Nanobody substitutions and predicted binding to ClpS

The target is the ATP-dependent Clp protease adapter protein ClpS from Shinella: MSNGDTTLTPKTVTEPKLERPKLYKVILVNDDYTPREFVTLVLKAVFRMAEETSYRVMMTAHKLGTAVVVVCARDIAETKAKEATDLAKEAGFPLLFQTEPEE

The starting binder is a nanobody, numbered sequentially along its chain: QVQLVESGGGLVQPGGSLRLSCAASGRYFELIAINWVRQPPGKGLEWVSGILLFNGETTYADSVEGRFTIIRDNDKKMVYLQMTSLKTEDTAVYYCAKGPYKGRPSGLDYEGQGTQVTVSS

Computed backbone of the complex, before any changes:
């Protein structure tokens, strides 16, 4: 009779703690060369803004130097910021969208 | 991303006219710039004309100014090159390409096979 009394305690399975993703701002940076109409069109097309909101965000950047466009998950913020900046570059404008952590 | 396809080439006599088409598909058509570029036989690429689609601003190479007109139709997602007073030196494969409309041919994004224009008696 085997008497290696080894008792294996069942391993308790704990589920990983679900953490919310850190949020990132997309920041519109003002410049003196990109036409205002182009800025509002980019905000509407890439960021799905309504006309009035796009104008307000563009004017905030004009007045204060920068404006927050949207706050979202990091990968979405970085993708949209690059997409908008690259569209401007292809059109020949220096318009810049950046990302930064919300906190 | 916008994808571009050229068409409308053909054989014409000197002094004749021809209209090339550039059909676009994809996102953000109204926010890009589109250029016509040509490659004459045995030569490198030569920039012809460009258009900024959001406002219709256009530019032309000196060799075609006054004879060629670049035209947008944003509703149909089309750009055209209306060519008139054609000369034998206009013979080339013509491409439409994305990128800064005052740029060099090497800095543009080509996606189509081009369309042949032959100006010959």
């Amino acid at each position: 009779m085997s008497n290696g009394d080894t008792t294996l305690t069942p391993k308790t399975v704990t589920e990983p703690k679900l953490e919310r993703p850190k949020l990132y701002k997309v920041i519109l940076v003002n410049d003196d060369y990109t036409p205002r109409e182009f800025v509002t069109l980019v905000l509407k097309a890439v960021f799905r803004m309504a006309e009035e909101t796009s104008y307000r965000v563009m004017m905030t950047a004009h007045k204060l130097g920068t404006a927050v466009v949207v706050v979202c998950a990091r990968d979405i913020a970085e993708t949209k910021a690059k997409e908008a900046t690259d569209l401007a570059k292809e059109a020949g404008f220096p318009l810049l969208f950046q990302t930064e952590p919300e906190e | 991303q916008v994808q571009l396809v050229e068409s409308g080439g053909g054989l014409v006599q000197p002094g004749g006219s021809l209209r090339l088409s550039c059909a676009a598909s994809g996102r953000y058509f109204e926010l890009i710039a589109i250029n016509w570029v040509r490659q004459p036989p045995g030569k490198g690429l030569e920039w012809v004309s460009g258009i900024l689609l959001f406002n219709g601003e256009t530019t032309y190479a000196d060799s075609v100014e006054g004879r060629f007109t670049i035209i947008r139709d944003n509703d149909k997602k089309m750009v055209y090159l209306q060519m008139t007073s054609l000369k034998t030196e206009d013979t080339a494969v013509y491409y439409c390409a994305k990128g800064p409309y005052k740029g060099r041919p090497s800095g543009l994004d080509y996606e189509g096979q081009g369309t042949q224009v032959t100006v010959s008696s």

All structures and binding outcomes here are computed predictions rather than measurements.

1. Does Arg27Tyr+Tyr28Ser improve binding? In the binder's CDR1 loop, Arg27 forms a salt bridge with target Glu83 near Lys80, while Tyr28 hydrogen-bonds to Glu83 and rests against target Ala45, Val46 and Leu87. Prediction: No, it is a large regression, and the starting design stays. No reliable pose emerges, perhaps because two anchors go at once.

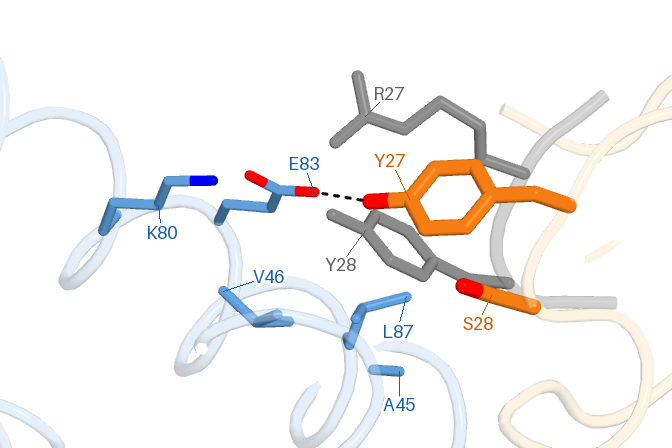
Arg27Tyr+Tyr28Ser, with old side chains gray, new ones orange, and target Ala45, Val46, Lys80, Glu83 and Leu87 blue. These views use one predicted model apiece and draw its polar contacts as dashes; a bond that most other predictions lack is treated as absent in the text.

2. How does Leu31Ile+Phe54Leu rank against the starting design? Binder Leu31 touches target Phe38, Leu41 and Val42, and Phe54, in CDR2, covers target Pro35, Glu37, Phe38, Leu41 and Phe93. Prediction: Far below it. The binder cannot be placed with confidence. Both replacements are hydrophobic, which suggests that shape matters too.

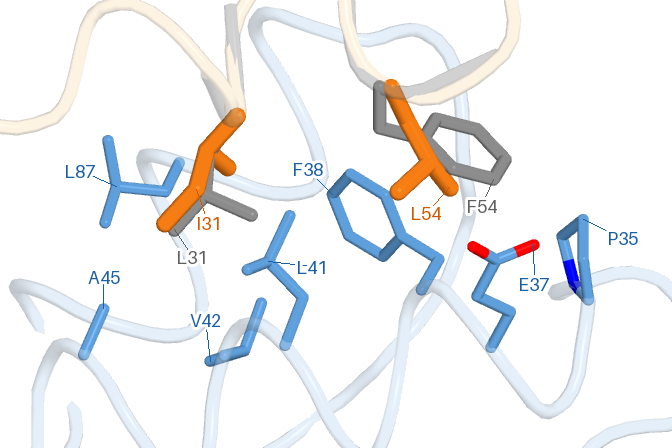
Leu31Ile+Phe54Leu beside target residues including Pro35, Phe38, Leu41 and Val42.

3. Does Ile32Ala do anything to binding? This CDR1 isoleucine only grazes target Leu87 and Glu90. Prediction: Yes, it strengthens binding, giving the best design so far. Ala32 has no lasting contact, but binder Pro100 gains target Gly92 while binder Leu52 loses target Ala91. Trimming the side chain may let neighbouring loops settle better.

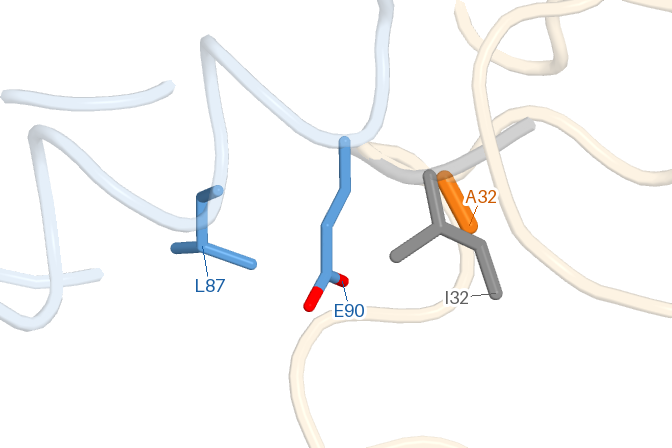
Ile32Ala with target Leu87 and Glu90.

4. Is Tyr28Glu likely to make the binder stickier? The tyrosine lies against the target's helical residues Ala45, Val46, Glu83 and Leu87. Prediction: No, likely far less sticky than the best design so far. Glu28 keeps only Leu87, and binder Arg27 loses its salt bridge. A carboxylate probably suits neither the hydrophobic patch nor the negative charge of Glu83.

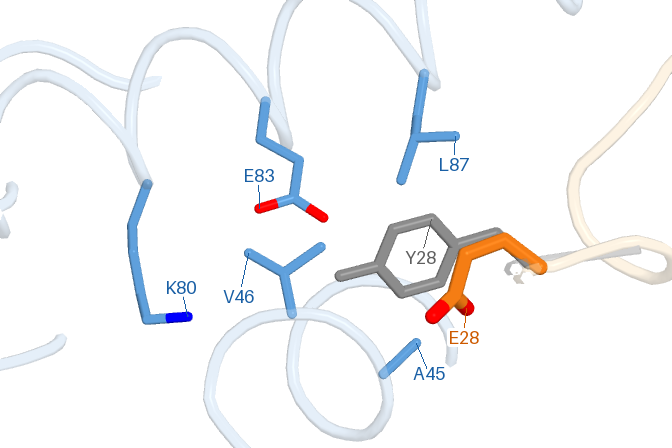
Tyr28Glu with target Ala45, Val46, Lys80, Glu83 and Leu87.

5. Will Phe54Tyr let the binder engage more strongly? The phenylalanine spans Glu37, Phe38 and Leu41 on a target helix and Pro35 and Phe93 in target loops. Prediction: No, about as strongly, so Phe54 stays. Tyrosine retains only the helix contacts, suggesting that the loop contacts are dispensable here.

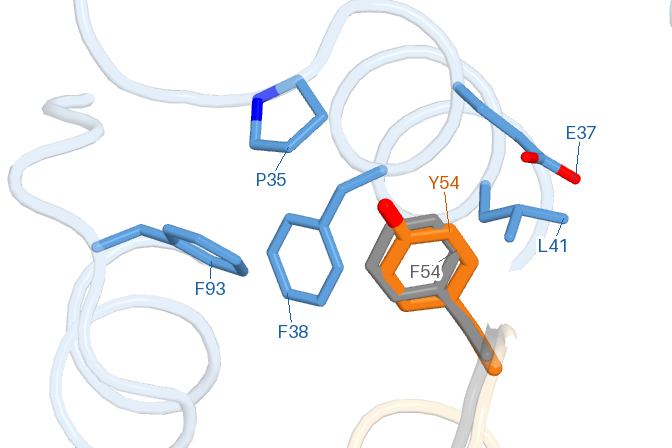
Phe54Tyr with target Pro35, Glu37, Phe38, Leu41 and Phe93.

6. Is Tyr28Arg+Gly99Met an improvement? Binder Tyr28 supplies ring packing and a hydrogen bond to target Glu83, while Gly99, in CDR3, brushes target Glu90. Prediction: No, a large regression. Arg28 forms a salt bridge with Glu83 and a hydrogen bond to the target's Ala45 backbone, but sits near positive target Lys80. Met99 adds no contact, and binder Pro100 loses target Gly92. The new polar bonds may not repay the lost ring, though either substitution could be responsible.

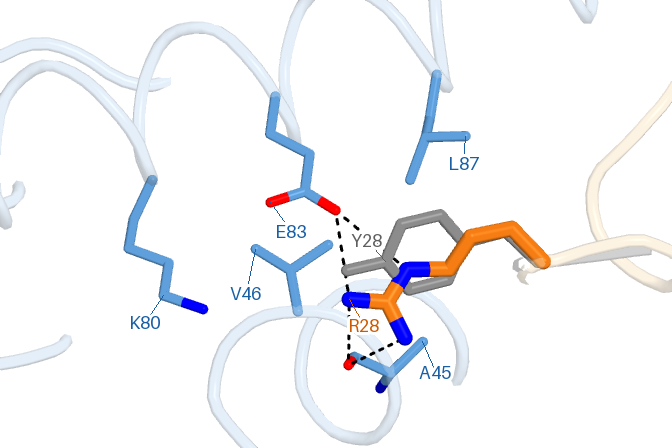
Tyr28Arg with target Ala45, Val46, Lys80, Glu83 and Leu87.

7. Where does Phe54Ile rank against the best design so far? It removes the ring that reaches target Pro35, Glu37, Phe38, Leu41 and Phe93. Prediction: Level with it, and Phe54 is kept. Isoleucine touches just Glu37 and Leu41, so an aromatic ring appears unnecessary in this design.

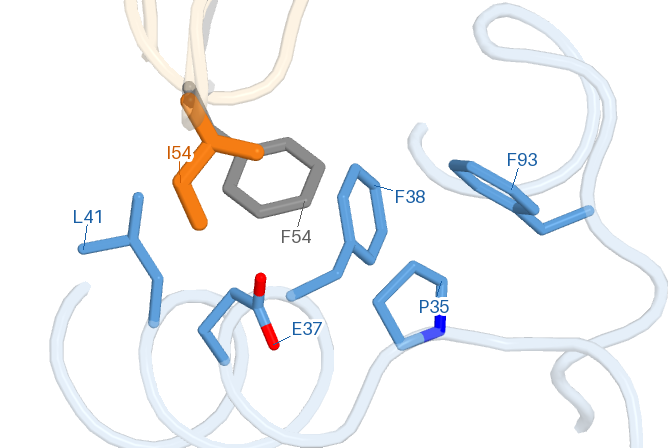
Phe54Ile with target Pro35, Glu37, Phe38, Leu41 and Phe93.

8. Does Leu53Val+Tyr101Phe affect binding at all? Binder Leu53, in CDR2, has no stable target contact, and Tyr101, in CDR3, skims target Ala91. Prediction: Yes, it strengthens binding, and both substitutions carry forward. Neither new residue holds the target steadily, although binder Leu52 regains Ala91. The effect may be indirect and cannot be assigned to either alone.

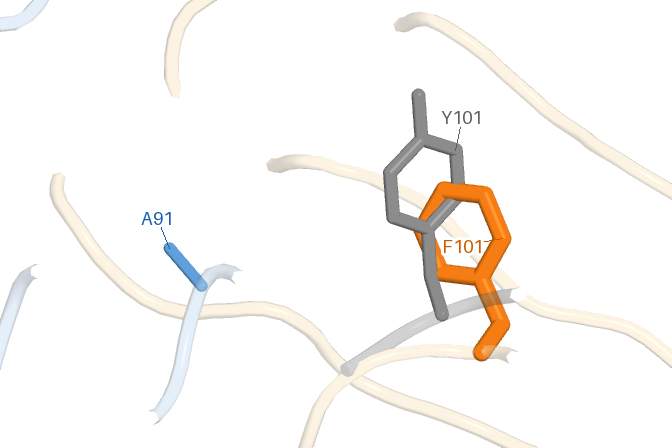
Tyr101Phe with target Ala91.

9. Is Tyr28Arg+Phe54Leu likely to give a stickier binder? The outgoing rings cover two target patches, one around Val46 and Glu83, the other around Phe38. Prediction: No, likely much less sticky. Arg28 again pairs with Glu83, Leu54 reaches only target Glu37 and Phe38, and binder Leu52 loses target Ala91. Poorer packing plausibly outweighs the added salt bridge.

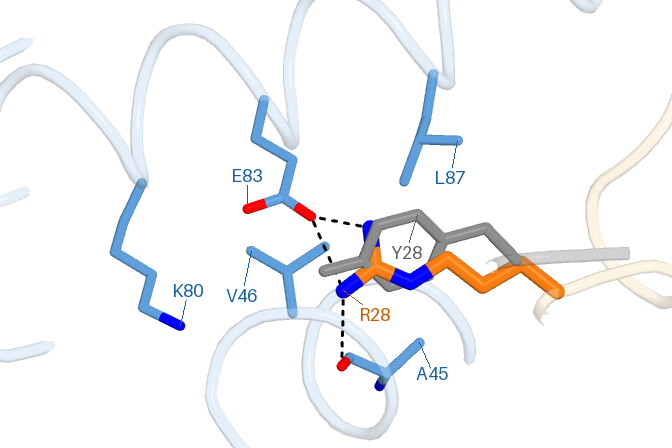
Tyr28Arg among target Ala45, Val46, Lys80, Glu83 and Leu87.

10. Will Tyr28Phe+Gly99Val help the binder engage more strongly? The Tyr28 hydroxyl bonds to target Glu83, while Gly99 hardly meets target Glu90. Prediction: No, less strongly. Phe28 preserves the packing without the hydrogen bond, Val99 stays marginal, and binder Pro100 leaves target Glu90 and Gly92. The missing hydroxyl, a disturbed CDR3 or both could explain the decline.

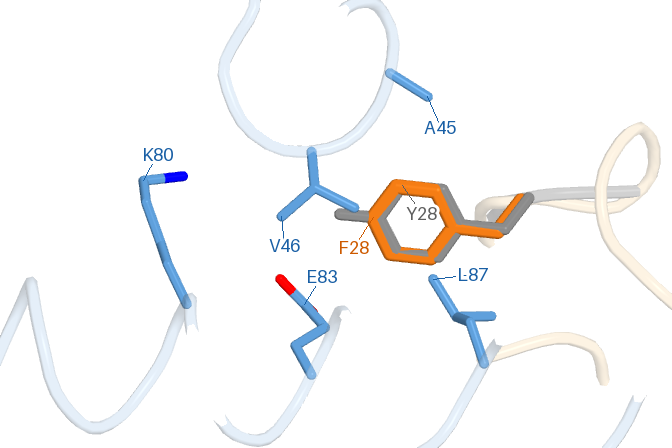
Tyr28Phe with target Ala45, Val46, Lys80, Glu83 and Leu87.

11. Does Leu31Phe improve on the best design so far? The leucine sits against Phe38, Leu41 and Val42 on a target helix. Prediction: No, it is a large regression. Phenylalanine keeps those partners and adds target Ala45 and Leu87, so the contacts alone do not explain the result. The ring may be too bulky for this spot.

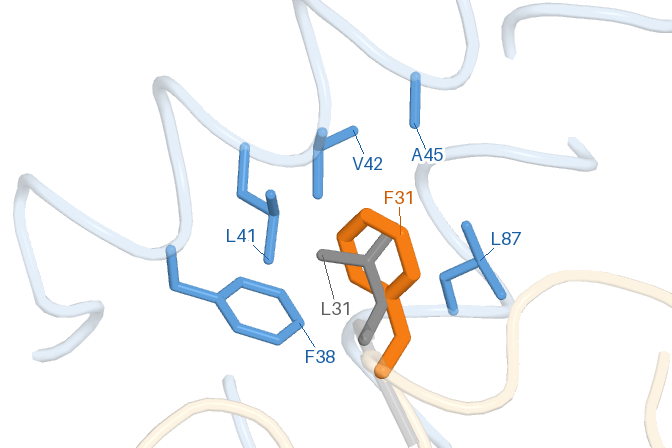
Leu31Phe with target Phe38, Leu41, Val42, Ala45 and Leu87.

12. How should Arg27Tyr+Phe54Ile be ranked? Binder Arg27 pairs with target Glu83, and Phe54 covers the patch around target Phe38. Prediction: Far below the best design so far. Tyr27 finds no steady partner, and Ile54 misses target Pro35 and Phe93. Binder Leu52 and Pro100 also lose contacts, though Phe101 gains a backbone hydrogen bond to target Ala91. Since Phe54Ile alone is neutral in an earlier design, the lost salt bridge is the likelier cause.

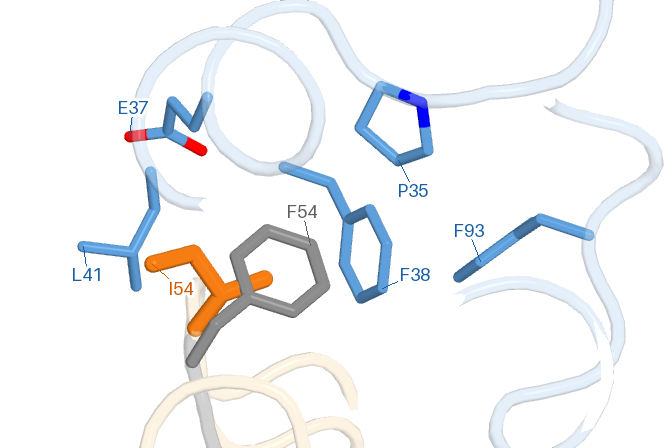
Phe54Ile beside target Pro35, Glu37, Phe38, Leu41 and Phe93.

13. Does Phe54Lys make any difference to binding? The phenylalanine touches the target's acidic Glu37 and nonpolar Pro35, Phe38, Leu41 and Phe93. Prediction: Yes, it weakens binding sharply. No dependable pose results. With tyrosine and isoleucine tolerated, this largely hydrophobic patch probably disfavors the charge, despite Glu37.

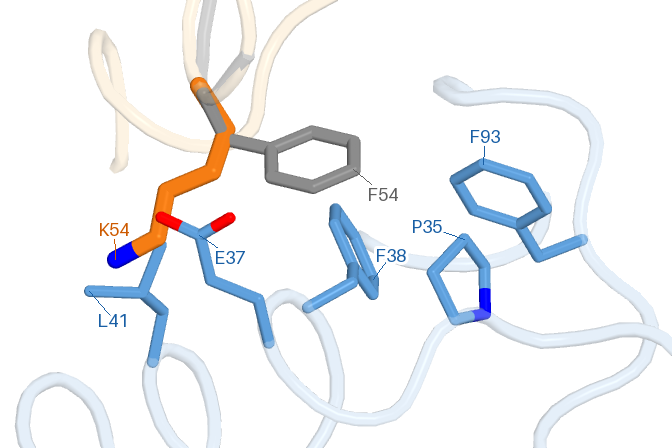
Phe54Lys laid onto the earlier design's pose, with target Pro35, Glu37, Phe38, Leu41 and Phe93.

14. Is Phe54Ile+Pro105Leu likely to make the binder stickier? Binder Phe54 lies over target Phe38 and its neighbours, whereas Pro105, in CDR3, has no consistent contact. Prediction: No, likely less sticky. Ile54 keeps only target Glu37 and Leu41, and Leu105 finds no partner. Target Glu90 trades binder Pro100 for a salt bridge with binder Lys98. Removing the proline may reshape CDR3, but its effect is not isolated.

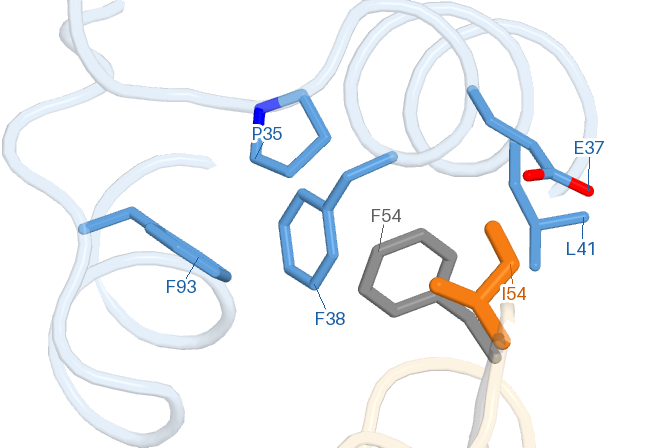
Phe54Ile among target Pro35, Glu37, Phe38, Leu41 and Phe93.

15. Will Lys102Arg let the binder engage more strongly? This CDR3 lysine makes no persistent contact with the target. Prediction: No, about as strongly, and it is not adopted. Arginine likewise stays clear and keeps the same charge, which probably explains the tie.

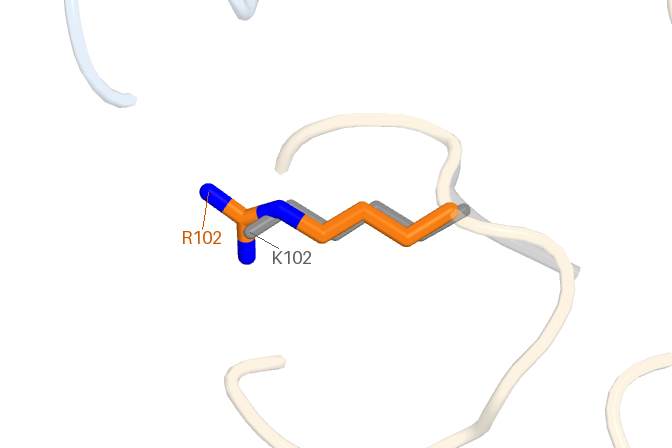
Lys102Arg, with no target residue close enough to be drawn.

16. Does Phe101Pro+Lys102Arg represent an improvement? Neither outgoing CDR3 residue touches the target steadily. Prediction: Yes, and it becomes the best design so far. Pro101 grazes target Ala91, and Arg102 grazes target Gly92. Binder Pro100 gains Ala91, while target Leu41 swaps binder Phe54 for binder Glu30. Because Lys102Arg alone is neutral, proline may be shaping the loop favorably, by itself or with the arginine.

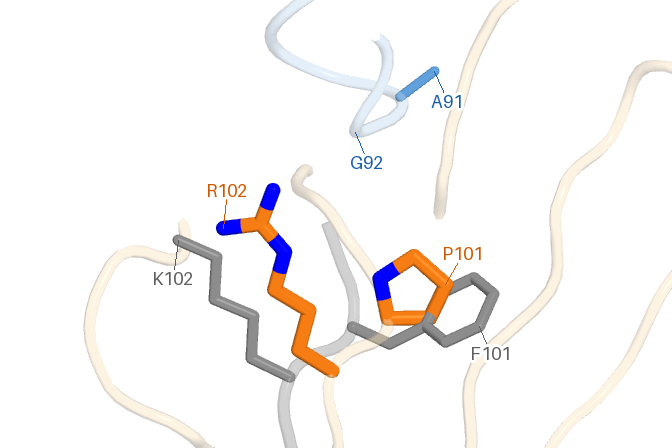
Phe101Pro+Lys102Arg with target Ala91 and Gly92.

17. How does Tyr28Leu+Leu52Asn rank against the best design so far? Binder Tyr28 meets target Ala45, Val46, Glu83 and Leu87, and Leu52, in CDR2, rests on target Ala91. Prediction: Far below it. Leu28 retains only Ala45 and Leu87, and Asn52 merely brushes target Ala91 and Phe93. Lost packing and the lost Glu83 hydrogen bond probably outweigh a new bond from binder Arg27 to the Ala45 backbone.

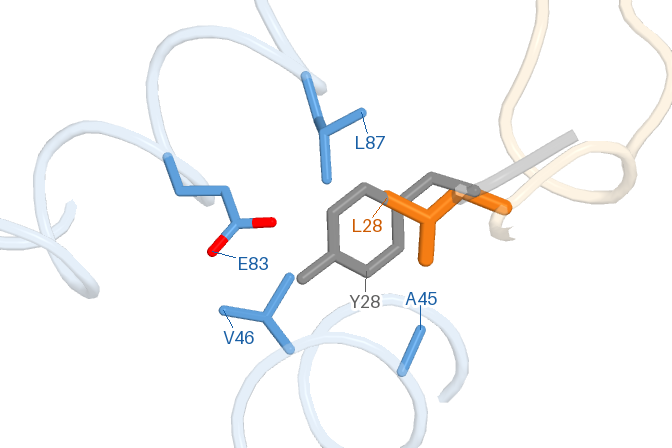
Tyr28Leu with target Ala45, Val46, Glu83 and Leu87.

The best design overall carries Ile32Ala+Leu53Val+Tyr101Pro+Lys102Arg and is predicted to bind far better than the start: QVQLVESGGGLVQPGGSLRLSCAASGRYFELAAINWVRQPPGKGLEWVSGILVFNGETTYADSVEGRFTIIRDNDKKMVYLQMTSLKTEDTAVYYCAKGPPRGRPSGLDYEGQGTQVTVSS

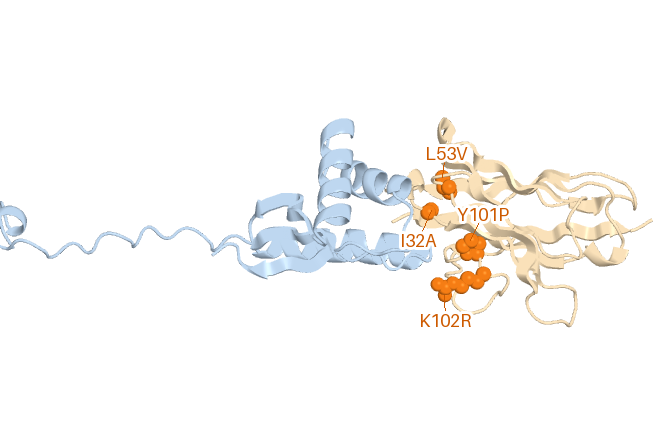
The final complex, with the target pale blue, the binder pale orange and side chains that differ from the start as orange spheres.

What does this target want from a binder? The predictions favor hydrophobic packing on its helices, backed by polar bonds to its Glu83. On the binder, that means arginine at 27 for the salt bridge, tyrosine at 28 for both ring and hydroxyl, and leucine at 31 against target Phe38, Leu41 and Val42. Binder position 54 suits a sizeable, uncharged side chain, with phenylalanine, tyrosine and isoleucine comparable when exchanged alone.

Binder Leu52 and Pro100 cover the target's Glu90 to Gly92 stretch. The predicted gains come from nearby binder positions with little direct contact: alanine at 32, valine at 53 alongside a change at 101, and proline at 101 with arginine at 102.

The predictions argue against glutamate at binder position 28, phenylalanine at 31 and lysine at 54. Every variant that replaces binder Arg27 or Tyr28 also fares worse, even when it adds a salt bridge, though most of these carry a second substitution.